Q: What surface of the target does this minibinder cover?

A: It covers an arginine-rich helix, the following loop and strand, and a nearby loop of UPF0102 protein Mflv_4140, from Actinomycetes. All structures and binding effects here are computed, and would need experiments to confirm them.

Q: The target sequence is: MTRTDTRAGVGALGEQLAVDYLQGLGLRVLARNWRCRYGELDVVVADDAVQAVVFVEVKTRTTDRFGGVAEAVTPVKVRRLRRLAGLWLSEQDARWESVRLDVVTVRIGQGRSPELTHIEGVG

The starting binder, our first parent, is: DDDDDILKRKAYSIFWYLGGLDDEDFKELDPGLYEAASIIYKLENNGMSFKDLTKKQKKLLVEVIKLLAEKDEEFKKYSQKAIDLAIKLIENN

In silico complex, binder last:
């Protein structure tokens, strides 16, 4: 556990960094790595101040090459997130006034602090 | 009162589910419903409201919901009350 040089380990670190960031904004984690037959929701948080549920796609990368925000927000990906969000919401007996899809990208490089980009409202 | 609000939220979550269907999903449900895909994409992606839809378009959306309730194992988890309310929201707006 002292290294994060595997793809699974890098992804887990990126997700934890994203969660730490979101919690630092005052958002409350509702779910992580929720699955159904059509896919997975990475992080679901509540913004209790405005009664919003935010579905956060976390993309971890180790280079600046390709993808980043654009890969995480393709129309196909956004549609899949919407479907999964609808299903997750159907399982909750909770009030909410709005729903939002966000993307957090985390770049992890050797010898450098992680760089995080947060894009709100991609869908 | 809280039960009514929860049911309304579950009905709204159906519209999020619909917004996530793509052309391949519609082809698997019923190839004749391809036109419904464009309606749903416009509602979710372009900010259209149900009141901008024709009666025919509303019927297509309702038919999609009914087919999902019949064929889609994950969608069958929605209660009939939530499904009925979603249909009513489409038809009354």
């Amino acid at each position: 556990m002292t290294r994060t040089d595997t793809r699974a380990g890098v992804g887990a670190l990126g997700e934890q960094l994203a969660v730490d960031y979101l919690q630092g904004l005052g958002l409350r984690v509702l779910a992580r790595n929720w699955r159904c037959r059509y896919g997975e929701l990475d992080v679901v948080v509540a913004d209790d101040a405005v009664q919003a549920v935010v579905f956060v796609e976390v993309k971890t990368r180790t280079t600046d090459r390709f993808g980043g925000v654009a890969e995480a927000v393709t129309p196909v990906k956004v549609r899949r997130l919407r479907r999964l969000a609808g299903l997750w919401l159907s399982e909750q007996d909770a009030r909410w006034e709005s729903v939002r899809l966000d993307v957090v990208t985390v770049r992890i490089g050797q010898g450098r602090s992680p760089e995080l980009t947060h894009i709100e409202g991609v869908g | 009162d809280d039960d009514d609000d929860i049911l309304k939220r579950k009905a709204y979550s159906i519209f999020w589910y619909l917004g996530g269907l793509d052309d391949e999903d519609f082809k698997e449900l019923d190839p004749g419903l391809y036109e419904a895909a464009s309606i749903i994409y416009k509602l979710e992606n372009n900010g259209m409201s149900f009141k901008d839809l024709t009666k025919k378009q509303k019927k297509l959306l309702v038919e999609v919901i009914k087919l999902l309730a019949e064929k889609d194992e994950e969608f069958k988890k929605y209660s009939q009350k939530a499904i009925d309310l979603a249909i009513k929201l489409i038809e009354n707006n």

In the binder mutant D4E+A37R+S79D, the old residues sit in helix 1, helix 2 and a loop, none in steady contact with the target. Is association less stable?

A: No, it is predicted to be more stable, and this becomes the parent. The new residues make no steady contact either. Binder S13 gains a hydrogen bond to the backbone of target G86, while binder K10 loses one to target S90, an exchange that hardly explains the gain.

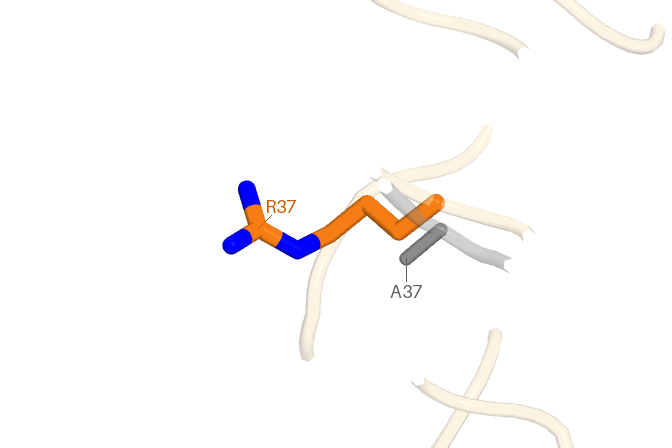
A37R, with the old side chain gray and the new one orange; target residues, blue in close-ups, are too distant to appear here. In every panel, a dashed line is a polar contact in that particular model; some don't hold up in repeat predictions, and the text doesn't count them.

Q: D5E+Y17A changes helix 1, where D5 forms a salt bridge with target R95, and Y17 lies against target R83 and L87, hydrogen-bonding to the arginine. Should it bind worse than the parent?

A: Yes, worse binding is predicted. E5 loses the target, A17 only grazes it, and binder D72 lets go of target Y38. These losses may outweigh the contacts that binder W16 gains with target R82 and A85.

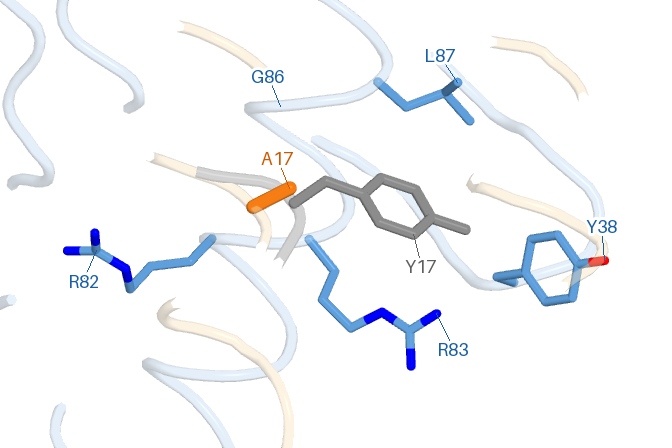
Y17A beside target Y38, R82, R83, G86 and L87.

Q: D5E+L33V again alters the partner of target R95, along with a helix 2 leucine that has no steady target contact. Should it be avoided?

A: No, it boosts predicted binding and is carried forward. E5 rests against target R95 without the salt bridge, and V33 stays off the interface. The contacts do not account for the improvement.

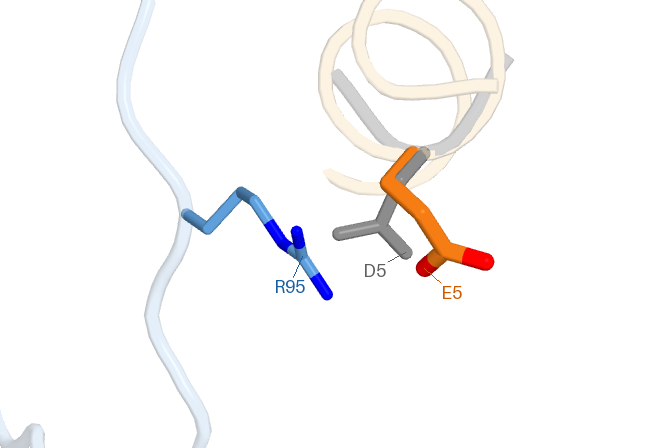
D5E beside target R95.

Q: Next is I6L+R9P+E74A. I6 touches target D93, R9 holds target W96 and E97, and loop residue E74 meets target C36, R37, Y38 and L87. Is the complex less stable?

A: Yes, far less, by prediction. L6 loses contact, P9 touches only target R95, and A74 keeps just target Y38 and L87. Proline removes a salt bridge and a hydrogen bond and may distort helix 1, though its share of the damage is unknown.

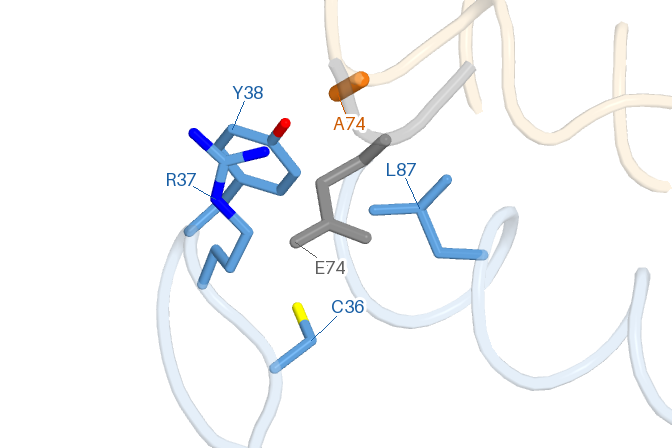
E74A with target C36, R37, Y38 and L87.

Q: G19S+G20M replaces two helix 1 glycines that skim the target around R79 and R82. Would it bind worse than the parent?

A: Yes, it is predicted to be far worse, with no reliable bound arrangement. The helices may approach too closely here to admit larger side chains.

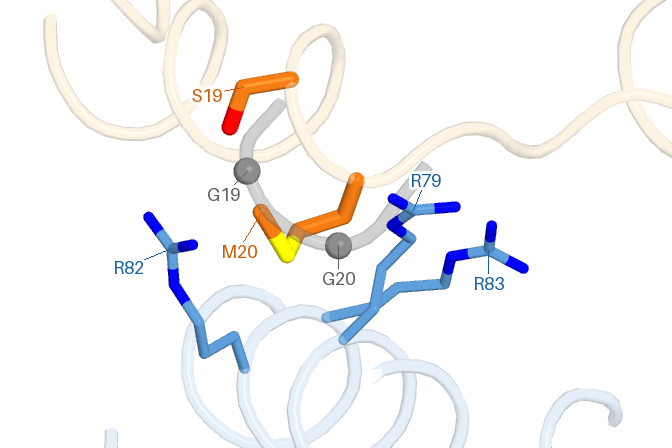
G19S+G20M near target R79, R82 and R83.

Q: In E74D+Y78F, both original loop residues hydrogen-bond to the target backbone, E74 at R37 and Y78 at G86. Is this one to avoid?

A: Yes, predicted binding drops sharply. Both bonds disappear, although D74 gains a salt bridge with target R37 and F78 still lies against target L87 and S90. The shorter acid, the missing hydroxyl or both could be responsible.

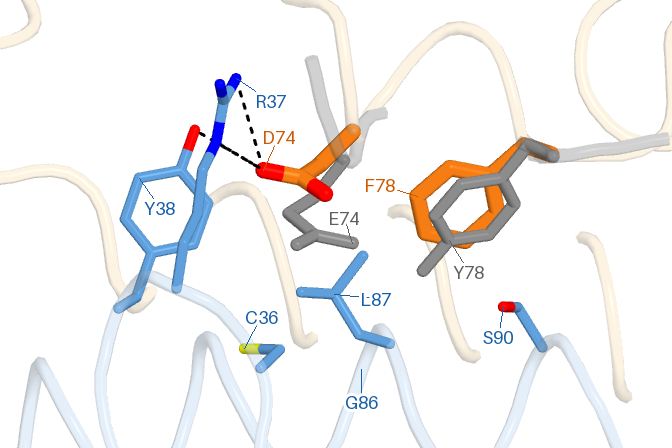
E74D+Y78F with target R37, Y38, G86, L87 and S90.

Q: L21F+Y78F removes that hydroxyl again and replaces a loop leucine resting on target R83. Does it destabilize association?

A: No, computed stability is about the same, and the parent stays. F21 still touches target R83, and F78 keeps target L87 and S90. This points to E74D as the previous mutant's main problem, unless L21F compensates here.

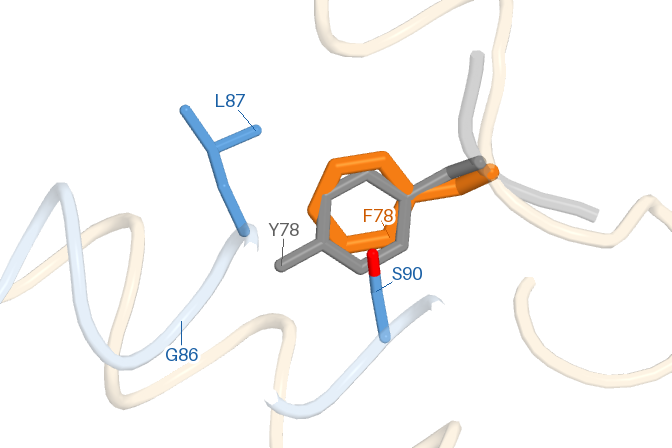
Y78F beside target G86, L87 and S90.

Q: I6L+E74M changes the isoleucine on target D93 and the glutamate bonded to target R37. Should we expect weaker binding than the parent's?

A: Yes, the prediction is weaker. L6 keeps its contact, while M74 settles against target Y38, R83, L84 and L87. Its nonpolar packing may not repay the hydrogen bonds lost from binder E74 and D72.

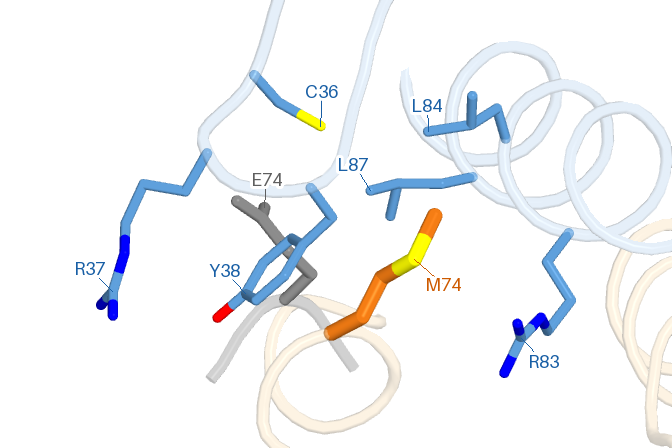
E74M among target R37, Y38, R83, L84 and L87.

Q: Y17F+L21K+E74D alters two residues touching target R83, plus that same glutamate. Should it be avoided?

A: Yes, predicted binding falls steeply, and the binder cannot be placed with confidence. Lysine near an arginine could be repelled, phenylalanine cannot make the tyrosine's hydrogen bond, and E74D is already suspect.

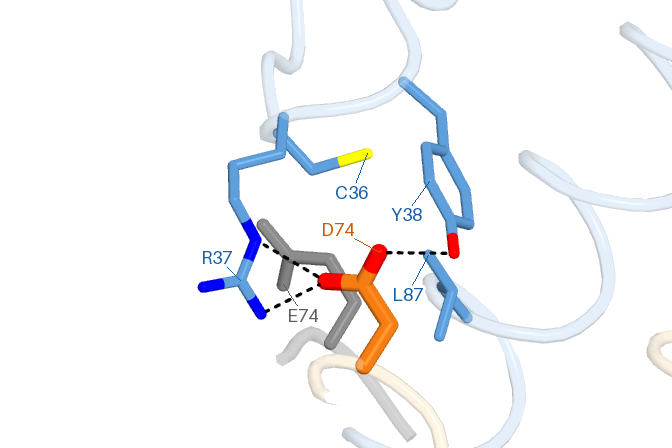
E74D with target C36, R37, Y38 and L87.

Q: Y17A+M48K removes the ring on target R83 and L87 and changes a loop methionine with no steady target contact. Is association less stable?

A: No, it is modelled as more stable, making this the new parent. A17 only brushes the target, and K48 has no lasting contact. Binder W16 gains hydrogen bonds with target R82 and contact with target A85, perhaps because alanine makes room. Yet those gains also appear in the losing D5E+Y17A, so they cannot explain the reversal; M48K or the inherited L33V may matter.

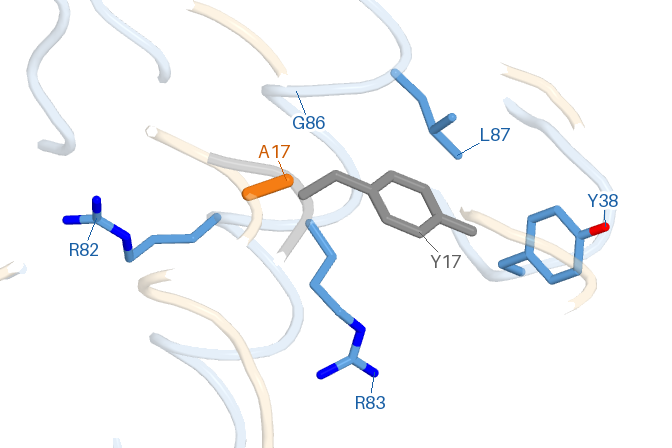
Y17A near target Y38, R82, R83, G86 and L87.

Q: Consider E44D+K77Q+Y78R. In this parent, E44 in helix 2 pairs with target R82, K77 touches target L87, and Y78 lies along target G86, L87 and S90. Should it bind worse?

A: Yes, far worse in the prediction, with no dependable pose. A shorter acid may not reach its partner, and arginine may fit poorly where the ring lay.

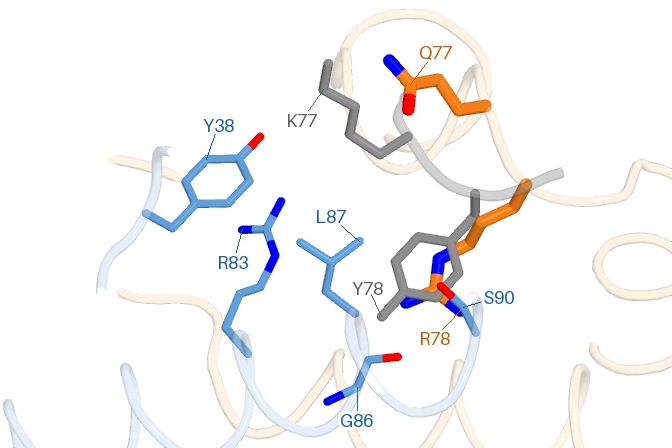
K77Q+Y78R with target Y38, R83, G86, L87 and S90.

Q: D25A+F26L changes two loop residues that meet target R83, by a salt bridge and by packing respectively. Is it best avoided?

A: Yes, computed binding drops greatly. A25 scarcely reaches the arginine, and L26 loses contact. Binder D72 picks up a salt bridge to it, apparently too little to replace the acid and the ring.

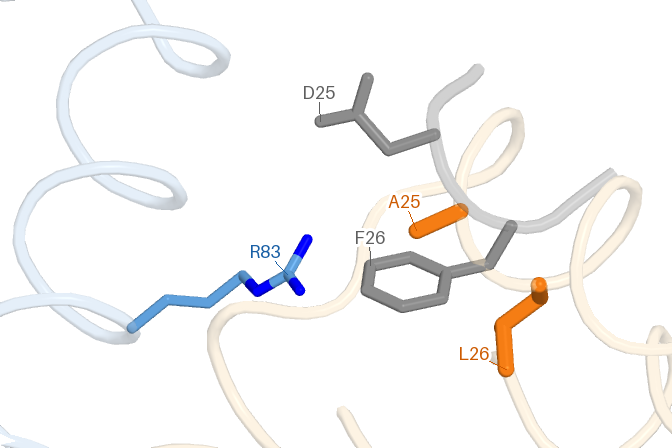
D25A+F26L beside target R83.

Q: In K10L+L21G+F26M, the old K10 pairs with target D93, L21 grazes target R79, and F26 leans on target R83. Does the complex lose stability?

A: Yes, a large loss is predicted, and no trustworthy placement emerges. Leucine cannot keep the salt bridge, and the other substitutions may loosen the loop.

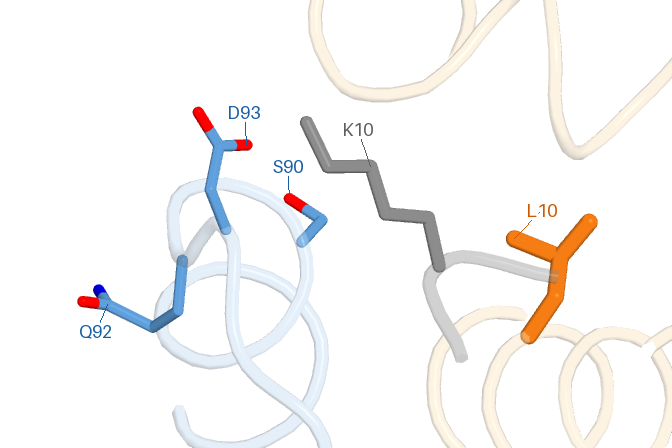
K10L laid onto the parent's pose, with target S90, Q92 and D93.

Q: E5D+G20Q shortens the acid on target R95 and replaces the glycine whose backbone hydrogen-bonds to target R83. Would it bind less well than the parent?

A: Yes, much less well, by prediction, and its position is uncertain. Since earlier parents carry D5, crowding by glutamine is the likelier cause, consistent with G19S+G20M.

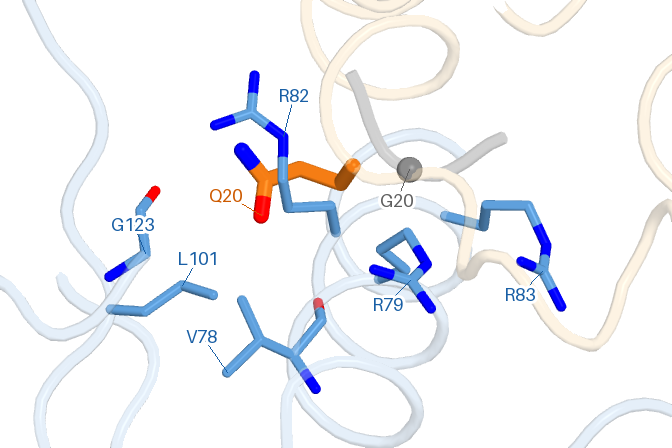
G20Q laid onto the parent's pose, with target V78, R79, R82, R83, L101 and G123.

Q: I6K+E74L changes I6, on target D93, and E74, which now touches target Y38 and pairs with target R83. Should we avoid it?

A: Yes, expected binding is far weaker. K6 forms a salt bridge with target D93, but L74 offers only packing, and binder D2 and E5 lose target R95. The new charge pair seems not to offset the lost ones.

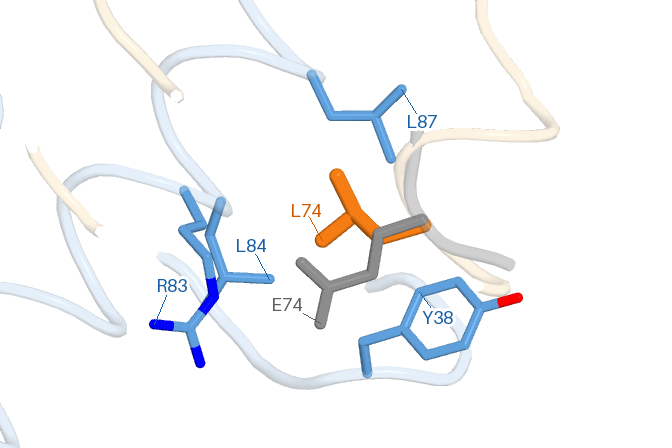
E74L with target Y38, R83, L84 and L87.

Q: L21K+E73A replaces the leucine skimming target R79 and a loop glutamate that touches target Y38 and bonds to it through its own backbone. Is association less stable?

A: Yes, far less in the model, with no convincing pose. Both substitutions make the binder more positive, which probably suits this arginine-rich surface poorly.

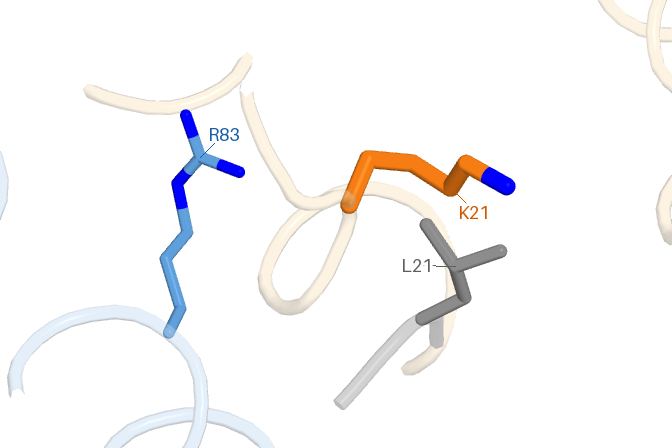
L21K beside target R83.

Q: I6M+D22G changes the neighbour of target D93 and a loop aspartate paired with target R79. Should it bind worse than the parent?

A: Yes, predicted binding is much worse. M6 keeps its contact and adds target A94, whereas G22 hardly meets target R79. The lost salt bridge or a floppier loop is a plausible cause.

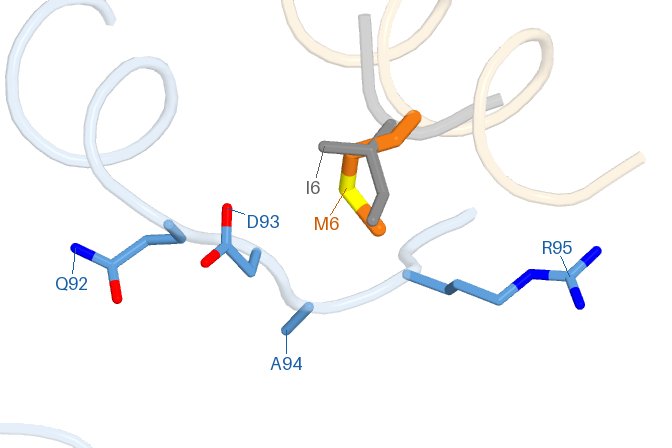
I6M with target Q92, D93, A94 and R95.

Q: E4D+D22V+E74D alters E4, which has no steady target contact, and the acids paired with target R79 and R83. Should it be avoided?

A: Yes, computed binding falls a long way. D4 stays off the interface, V22 touches target R79 without a charge to offer, and D74 pairs with target R37 instead. Losing both original salt bridges probably matters.

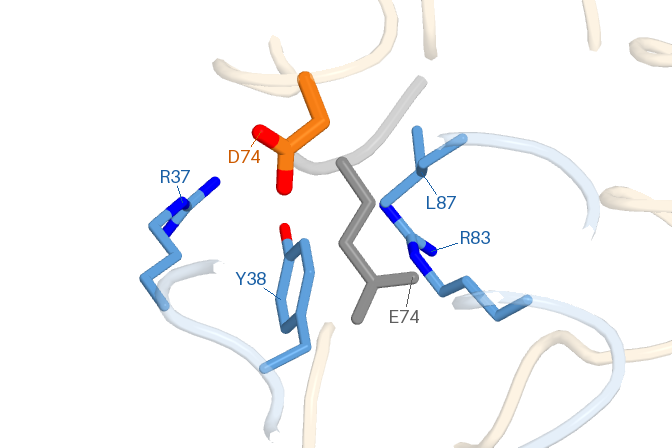
E74D among target R37, Y38, R83 and L87.

Q: Which design is best overall?

A: The one carrying D4E+D5E+Y17A+L33V+A37R+M48K+S79D. It is predicted to bind far better than the start, with a confidently modelled interface.

Its sequence is: DDDEEILKRKAYSIFWALGGLDDEDFKELDPGVYEARSIIYKLENNGKSFKDLTKKQKKLLVEVIKLLAEKDEEFKKYDQKAIDLAIKLIENN

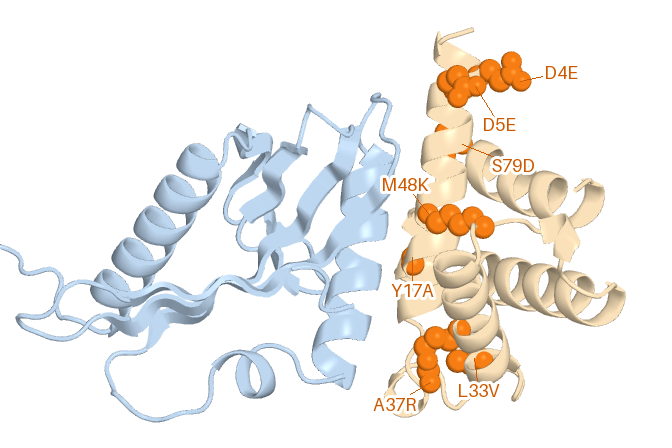
The final complex, with the target pale blue, the binder pale orange and side chains that differ from the start as orange spheres.

Q: What does this target want from a binder?

A: The predictions favor acids around the arginines of the target helix: binder D22 for target R79, binder E44 for target R82, and binder D25 and E74 for target R83. Further along, the charges reverse, with binder R9 and K10 meeting target E97 and D93.

Aromatic side chains supply much of the modelled packing. Binder W16, never substituted, lies against target R82, A85, V99 and L101. Binder Y12 meets target W96, binder F26 meets target R83, and binder Y78 covers target L87 and S90, where phenylalanine may also serve. Position 17 can do without its ring in the final background.

The predictions also favor keeping glycine at binder positions 19 and 20, and avoiding proline at 9, lysine at 21, and shorter or uncharged replacements for E74. Every mutant combines substitutions, so each of these preferences remains an inference.